# A minibinder against Thermanaerovibrio deoxyribose-phosphate aldolase

The binder covers a mostly helical surface of deoxyribose-phosphate aldolase from Thermanaerovibrio, where the target's N-terminus lies near helices from the far end of its chain. Nonpolar side chains sit there among charged ones. Every structure and effect described here is computed, and none comes from a binding experiment.

Target sequence: MDRRELAAKIEHAFLKPDTDVNAIRRGISDSVEAGLGAVVLQPCHVKMAANVTDGSRTKVVAVVGFPLGSTYTEAKVLETRMCVDDGADEIDMVMNLSLFASGSYDQVQRDVEAVISSAQGRPVKVIIETALWDEGAIVKACQLARDSGASFVKTSTGFFGGAEEWSVRLIRKTVGNRLGVKASGGIRDLSKMLAMLSAGADRIGTSSSLEILDQWDKRFR

Starting binder, 85 residues: MTFEEKKKEFLEYFPNPKFIAFATEVVLKQYGYTFEDLKNPKNRKEFLDSFVIMLTALSPEMADLLQGLKKMPDEFVEFLEEISQ

Predicted complex (target, then binder):
Amino acid sequence: MDRRELAAKIEHAFLKPDTDVNAIRRGISDSVEAGLGAVVLQPCHVKMAANVTDGSRTKVVAVVGFPLGSTYTEAKVLETRMCVDDGADEIDMVMNLSLFASGSYDQVQRDVEAVISSAQGRPVKVIIETALWDEGAIVKACQLARDSGASFVKTSTGFFGGAEEWSVRLIRKTVGNRLGVKASGGIRDLSKMLAMLSAGADRIGTSSSLEILDQWDKRFR
Amino acid sequence: MTFEEKKKEFLEYFPNPKFIAFATEVVLKQYGYTFEDLKNPKNRKEFLDSFVIMLTALSPEMADLLQGLKKMPDEFVEFLEEISQ
């Protein structure tokens, strides 16, 4: 197993709200050169990211309804369509966190279904924000994502806490092999990345991608 | 395939013993285990399940081999302990 396989699991997040567009563009170019699996962008940067990643294996992921999820379904649908038109390969949507906390599960499911329908066949990851919930609620959110036709459950936006081994393991147990699992939030080193993979994550969301690859290089190259 | 044949194939895909030792340490730390704790079959199954999941995520083409090694758990743990010394 080589550095290329590790890099392929990493999706680099450019989601800090005050990051300058030129720094984002340079970061995307660095991500492509490192062979990362994806770059994750706010909608307004998707078109630029698609241009920079063109011809490479690095995918463009757009966030939708990010980070709170508690907005109009029609707004999420329009945002999704625009991101797909601009070149997004995948969508990371936030479920409606306030409606989920309210027990309005049918509305949460319909919101997720509408985003999936508008994604035009692109994989959709549903961010459930694991740090806000107990085990029972995490199981319920996973079941909603599965029943909605999501491709992945994603743990976290990074704004309200991050992935933990136990919660990733619970997600994997709940969804089995039916859905992918993306672990994100607070994954800043190689040891934690490997721990999340061992818990059942398929993809790793981080903004510390180059640090992780440097740790790999220093330990094993 | 015998364990020795599976081990040979494993080392063709994961030739760096420092990586295998590090990956082993990561999973042991998740459970708070030492190699002594893996003498208990329940602990050994937990450890090997997580270890195989991690390596399969990193090298999906190895899934069948890794599942086969997991069915020989005493030999597999002994091998990982040897690498980690």

In the starting model, binder helix 2 lies against the target's Leu190, Leu194, Ala195, Trp216 and Phe220 and reaches Glu165 and Arg169. Binder helix 4 meets the target's Leu6, Lys9, Arg169, Leu197 and Ser198, while the end of binder helix 1 touches target Met1. Each candidate mutates the binder and is compared with the running best, initially the starting design.

## 1. Met54Leu

Met54Leu, in helix 4, is predicted to be harmless, with no real gain. Leucine covers the target's Leu194, Leu197 and Ser198 as methionine does, a plausible exchange between similarly sized nonpolar residues. Binder Asn16 loses its hydrogen bond to the target's Phe220 backbone, and binder Ala57 loses contact with target Leu197. The starting design stays.

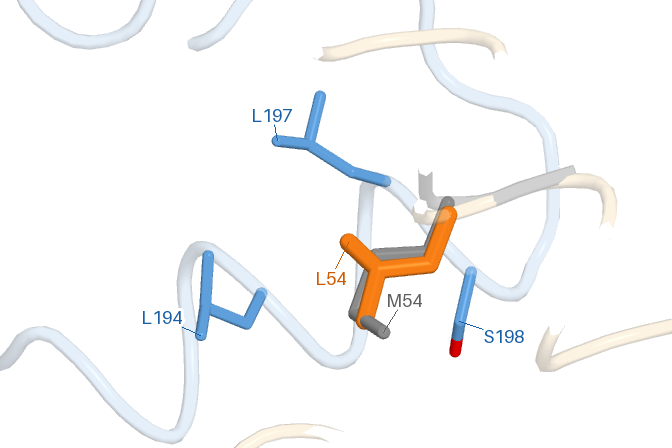
Met54Leu near target Leu194, Leu197 and Ser198, with the old side chain gray, the new one orange and target residues blue. The close-ups each come from a single predicted structure, whose polar contacts are dashed; a bond that most other predictions lack is treated as absent in the text.

## 2. Leu58Ala

Leu58Ala, also in helix 4, brings a large predicted loss. The original leucine rests against the target's Leu6 and Leu197, whereas the mutant cannot be placed on the target with confidence. A methyl group is probably too short to bridge those leucines.

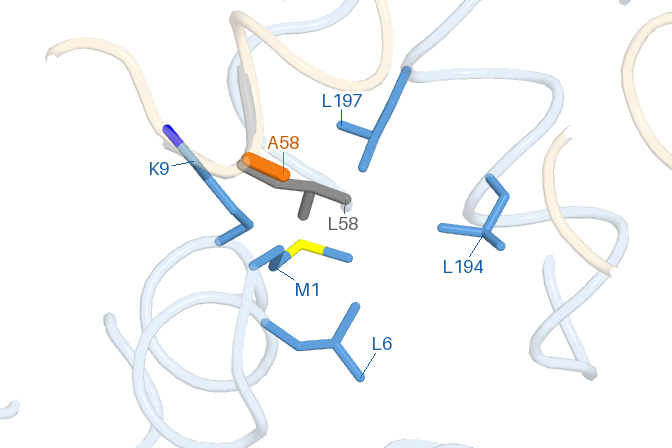
Leu58Ala with target Met1, Leu6, Lys9, Leu194 and Leu197.

## 3. Phe22Leu

With Phe22Leu in helix 2, computed binding goes down. The ring spans the target's Leu190, Ser191, Leu194, Arg219 and Phe220, and leucine reaches all but Ser191. Binder Phe19 picks up target Leu194, but binder Gln30 loses its hydrogen bond to target Arg169 and binder Leu58 leaves target Leu6. The smaller side chain may fill this broad patch less well.

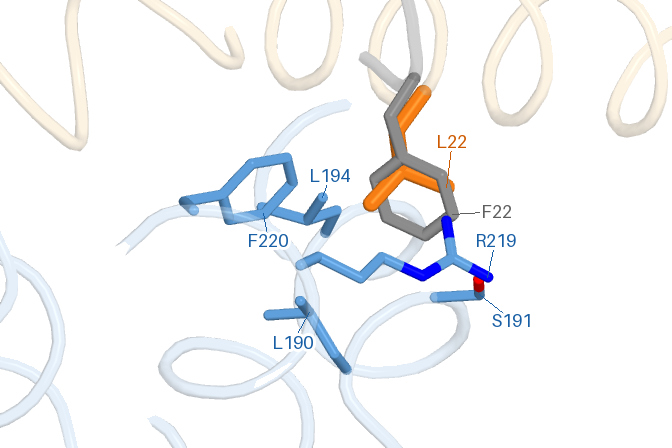
Phe22Leu with target Leu190, Ser191, Leu194, Arg219 and Phe220.

## 4. Val26Leu

Val26Leu, one turn further along helix 2, is predicted to be harmful. Leucine keeps valine's contacts with the target's Leu194 and Ala195 and adds Ser191, yet the hydrogen bond from binder Gln30 to target Arg169 disappears. The extra bulk may nudge the helix out of position.

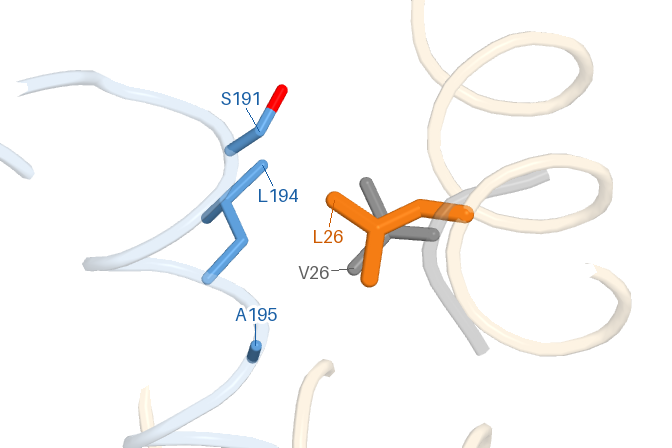
Val26Leu beside target Ser191, Leu194 and Ala195.

## 5. Phe22Ala

Phe22Ala makes the modelled interface deteriorate sharply. No reliable binding arrangement emerges once the ring covering the target's Leu190, Leu194 and Phe220 is gone. Alanine costs more than leucine does here, suggesting that the patch needs a large nonpolar side chain.

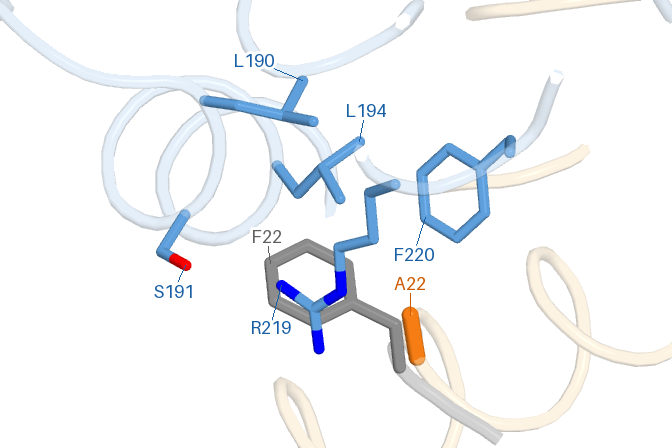
Phe22Ala amid target Leu190, Ser191, Leu194, Arg219 and Phe220.

## 6. Lys6Gln

Lys6Gln, in binder helix 1, raises predicted affinity. Neither lysine nor glutamine touches the target consistently, so the contacts do not explain the gain from removing this positive charge. The candidate becomes the running best.

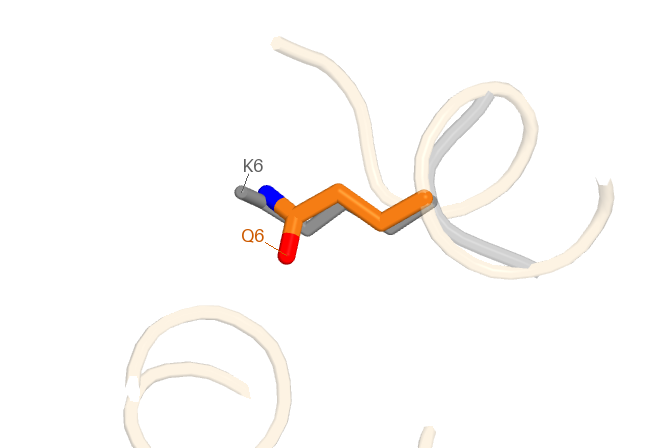
Lys6Gln, with no target residue close enough to be drawn.

## 7. Leu58Ser

After Leu58Ser, computed binding goes down steeply. In the running best, this leucine nestles against the target's Met1 as well as Leu6 and Leu197; with serine, the binder's placement is uncertain. A short, polar side chain seems a poor match for this greasy cluster.

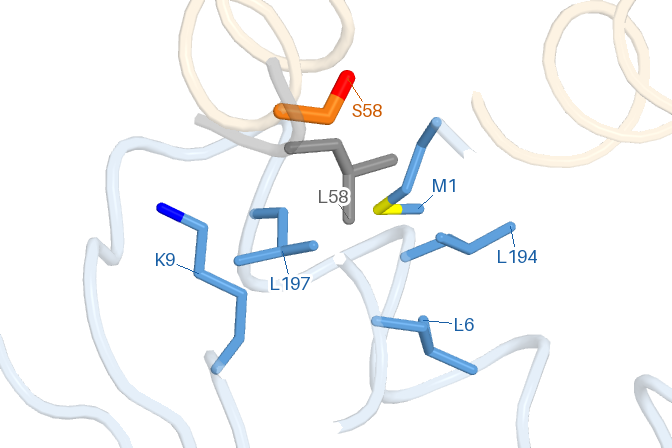
Leu58Ser with target Met1, Leu6, Lys9, Leu194 and Leu197.

## 8. Met54Ile and Ala57Asp

Met54Ile and Ala57Asp, both in helix 4, together give a large predicted loss. Both original residues touch target Leu197, and the Ala57 backbone hydrogen-bonds to target Lys9. The double mutant yields no trustworthy complex. Isoleucine's branching could distort the fit, or aspartate could put a charge against nonpolar surface, but the effects cannot be separated.

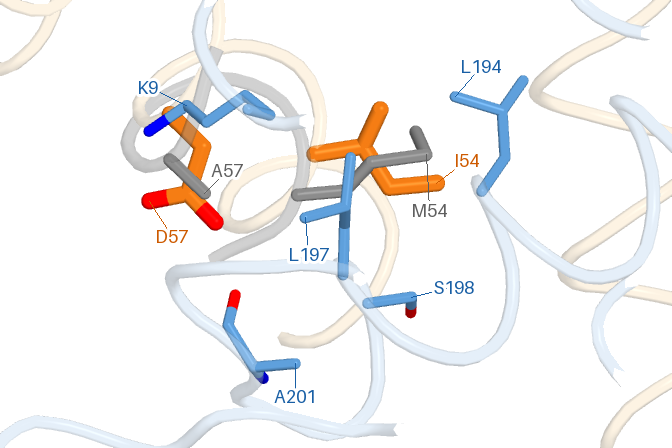
Met54Ile and Ala57Asp with target Lys9, Leu194, Leu197, Ser198 and Ala201.

## 9. Ala57Trp

Ala57Trp is predicted to be very harmful. Tryptophan keeps the backbone bond to target Lys9 and the contact with Leu197. It also reaches the target's Arg172, Gly200, Ala201 and Asp202 and hydrogen-bonds to the Ala201 backbone, while binder Ser50 gains contact with target Ser198. These additions do not explain the loss, though a large ring may be awkward to accommodate where alanine sits close to the target.

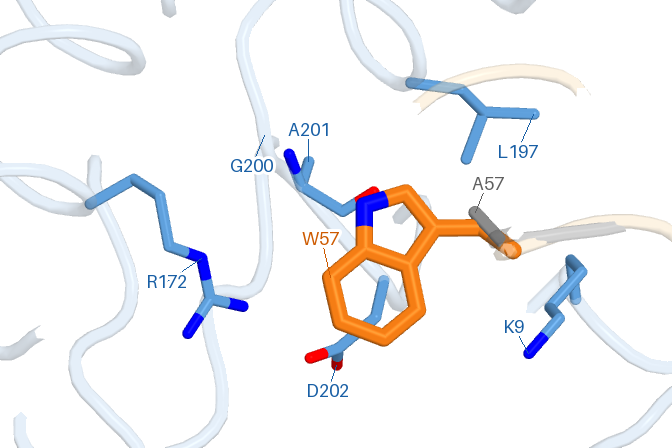
Ala57Trp with target Lys9, Arg172, Leu197, Gly200, Ala201 and Asp202.

## 10. Ser50Thr

Predicted affinity decreases with Ser50Thr in helix 4. Serine hydrogen-bonds to target Arg169, whereas threonine only leans against target Ser198. Hydrogen bonds from binder Tyr31 to Arg169 and from binder Gln30 to the target's Ala195 backbone also vanish, as does binder Leu58's contact with target Leu6. The added methyl group may upset a closely fitted polar network.

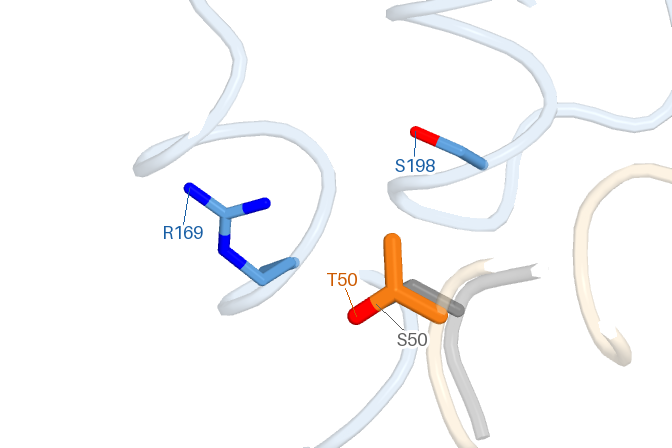
Ser50Thr near target Arg169 and Ser198.

## 11. Leu58Tyr

The modelled interface deteriorates greatly with Leu58Tyr. Leucine's fit among the target's Met1, Leu6 and Leu197 gives way to a complex too uncertain to interpret. Since alanine and serine also fare badly, the site appears to need a medium-sized aliphatic group, with tyrosine perhaps too bulky or too polar.

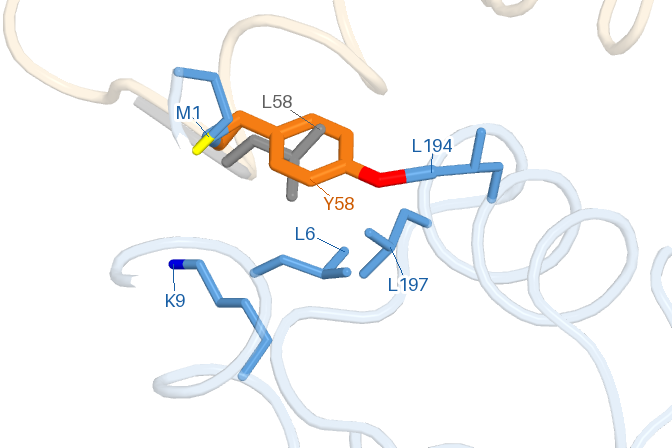
Leu58Tyr with target Met1, Leu6, Lys9, Leu194 and Leu197.

## 12. Ile53Gln

Ile53Gln, in helix 4, is a predicted gain. Isoleucine simply touches target Ser198, while glutamine hydrogen-bonds to that residue's backbone and lies against target Gly200. Where a target helix gives way to a loop, backbone carbonyls are often free, which probably suits an amide. This candidate, carrying Lys6Gln too, is the new running best.

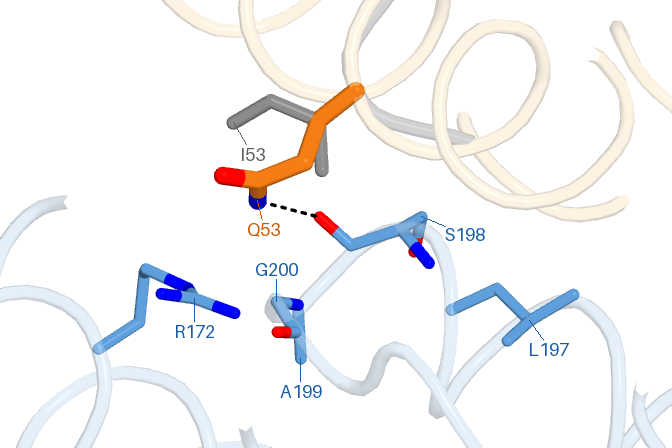
Ile53Gln with target Arg172, Leu197, Ser198, Ala199 and Gly200.

## 13. Val26Gln

Val26Gln lowers predicted affinity sharply. Glutamine gives up valine's contacts with the target's Leu194 and Ala195 and only grazes Ser191. Binder Phe22 loses touch with Ser191, and binder Gln30 loses its bond to the Ala195 backbone. Together with the leucine result, this suggests a spot that is both tight and nonpolar.

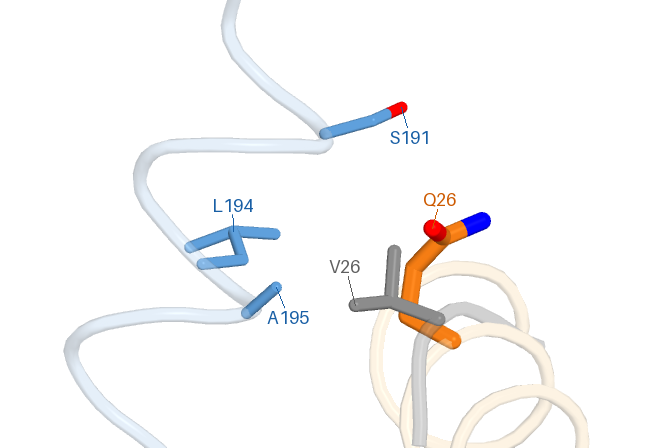
Val26Gln beside target Ser191, Leu194 and Ala195.

## 14. Met54Leu

Met54Leu, now made alongside Lys6Gln and Ile53Gln, is predicted to be harmful. Both side chains again contact the target's Leu194, Leu197 and Ser198, so the contacts offer no explanation. The same mutation makes little difference in candidate 1, a sign that its effect may depend on the rest of the binder.

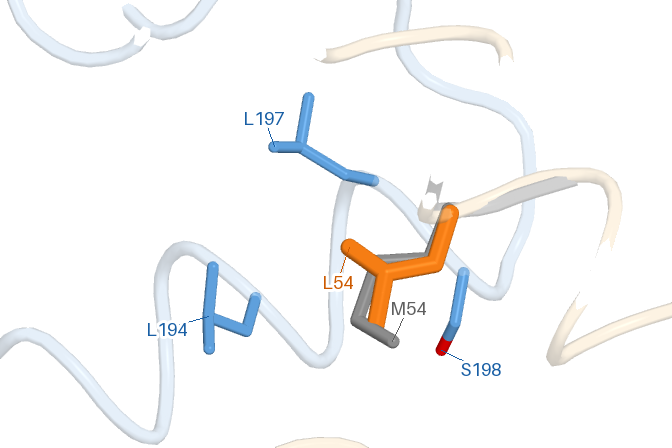
Met54Leu against target Leu194, Leu197 and Ser198.

## 15. Pro15Asn and Glu61Gln

With Pro15Asn and Glu61Gln, both in binder loops, computed binding goes up. Position 15 only brushes target Met1 before and after. Binder Glu61 holds a negative charge near target Glu5, and glutamine replaces that pairing with a hydrogen bond. Binder Ser59 also gains a bond to Glu5, binder Gln30 bonds to target Glu165, and binder Phe19 reaches target Leu194. Relief of repulsion is a plausible cause, but neither mutation is tested alone. Both enter the running best.

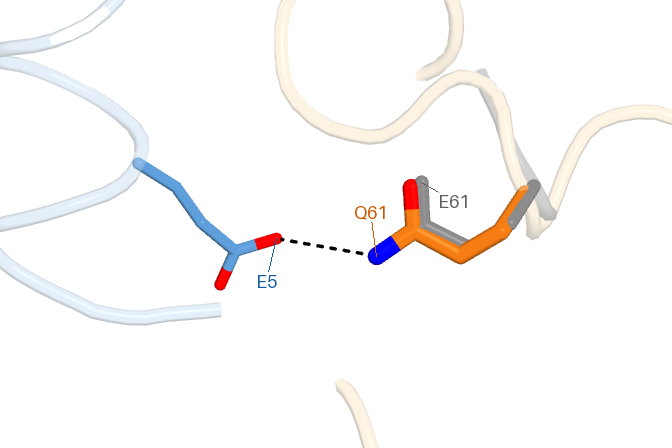
Glu61Gln next to target Glu5.

## 16. Asn16Val and Gln30Arg

Asn16Val, in the loop before helix 2, and Gln30Arg, within that helix, make for a predicted loss. Valine touches target Phe220 but lacks asparagine's hydrogen bond to its backbone. Arginine forms a salt bridge with target Glu165, but sits near the similarly charged Arg169 and forfeits glutamine's bonds to the target's Arg169, Ser198 and Ala195 backbone. Either mutation, or both, could be responsible.

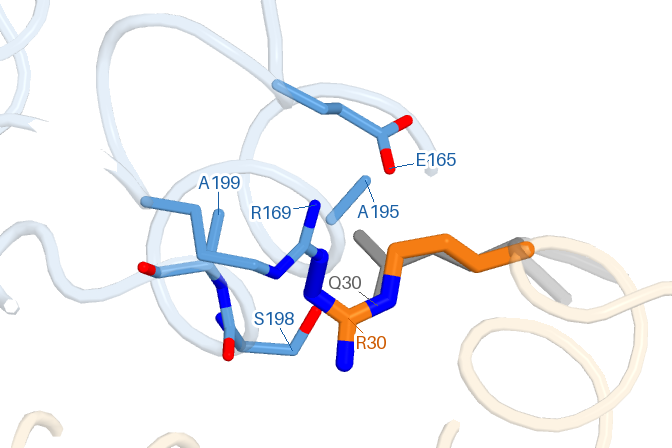
Gln30Arg with target Glu165, Arg169, Ala195, Ser198 and Ala199.

## 17. Phe19Glu

Phe19Glu, early in helix 2, sends computed binding far down. Phenylalanine touches the target's Met1, Leu194, Trp216 and Phe220. Glutamate keeps Met1 and Phe220 and bonds to the Met1 backbone, but abandons Leu194 and Trp216. Binder Tyr13 loses its hold on target Met1 and Glu5, although new contacts appear elsewhere, including binder Ala23 with Met1. A carboxylate probably suits this aromatic, nonpolar patch poorly.

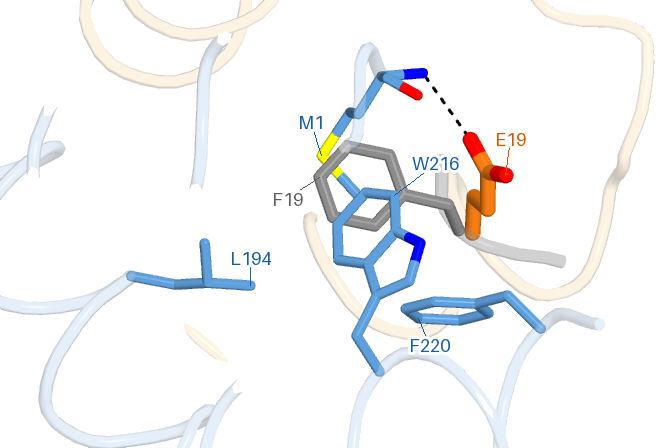
Phe19Glu with target Met1, Leu194, Trp216 and Phe220.

## 18. Ala57Asn

The modelled interface deteriorates with Ala57Asn. The backbone bond to target Lys9 survives, and alanine's nonpolar contact with target Leu197 is exchanged for hydrogen bonds to the target's Leu197 and Ala201 backbones. Those bonds may not repay the cost of taking an amide out of water. As with tryptophan, a larger side chain makes new contacts yet does worse than alanine.

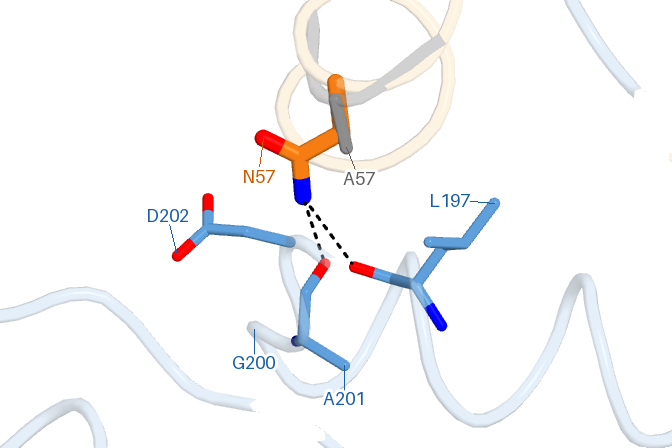
Ala57Asn with target Leu197, Gly200, Ala201 and Asp202.

## The resulting design

Candidate 15 is the best overall, carrying Lys6Gln, Pro15Asn, Ile53Gln and Glu61Gln. Its predicted binding is far better than the starting design's, and its interface is modelled with confidence.

Final sequence: MTFEEQKKEFLEYFNNPKFIAFATEVVLKQYGYTFEDLKNPKNRKEFLDSFVQMLTALSPQMADLLQGLKKMPDEFVEFLEEISQ

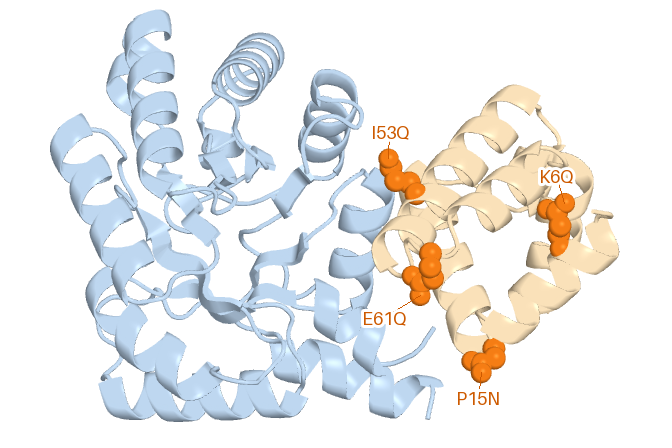
The whole final complex, with the target pale blue, the binder pale orange and side chains that differ from the start as orange spheres.

## What the predictions favor

The predictions favor a closely fitted nonpolar core. The binder's Phe19 and Phe22 supply aromatic rings for the target surface around Leu194 and Phe220, and compact Val26 fits against Leu194 and Ala195. Binder Leu58 sits among the target's Met1, Leu6 and Leu197, where both smaller residues and tyrosine are strongly disfavored. Near target Leu197, methionine is the safer choice at binder position 54, and alanine is preferred at 57.

Around that core, the models favor neutral polar groups. The binder's Gln30, Tyr31 and Ser50 hydrogen-bond to target Arg169, and Gln53 meets the target's Ser198 backbone. Glutamine at binder position 61 appears to suit target Glu5, though that evidence comes from a paired change. Glutamine at binder position 6 is favored without any steady contact.

The changes to avoid, by these predictions, are shrinking Phe22 or Leu58, making positions 19, 26 or 58 polar, and adding bulk at 26, 50 or 57, even where the larger residue touches more of the target.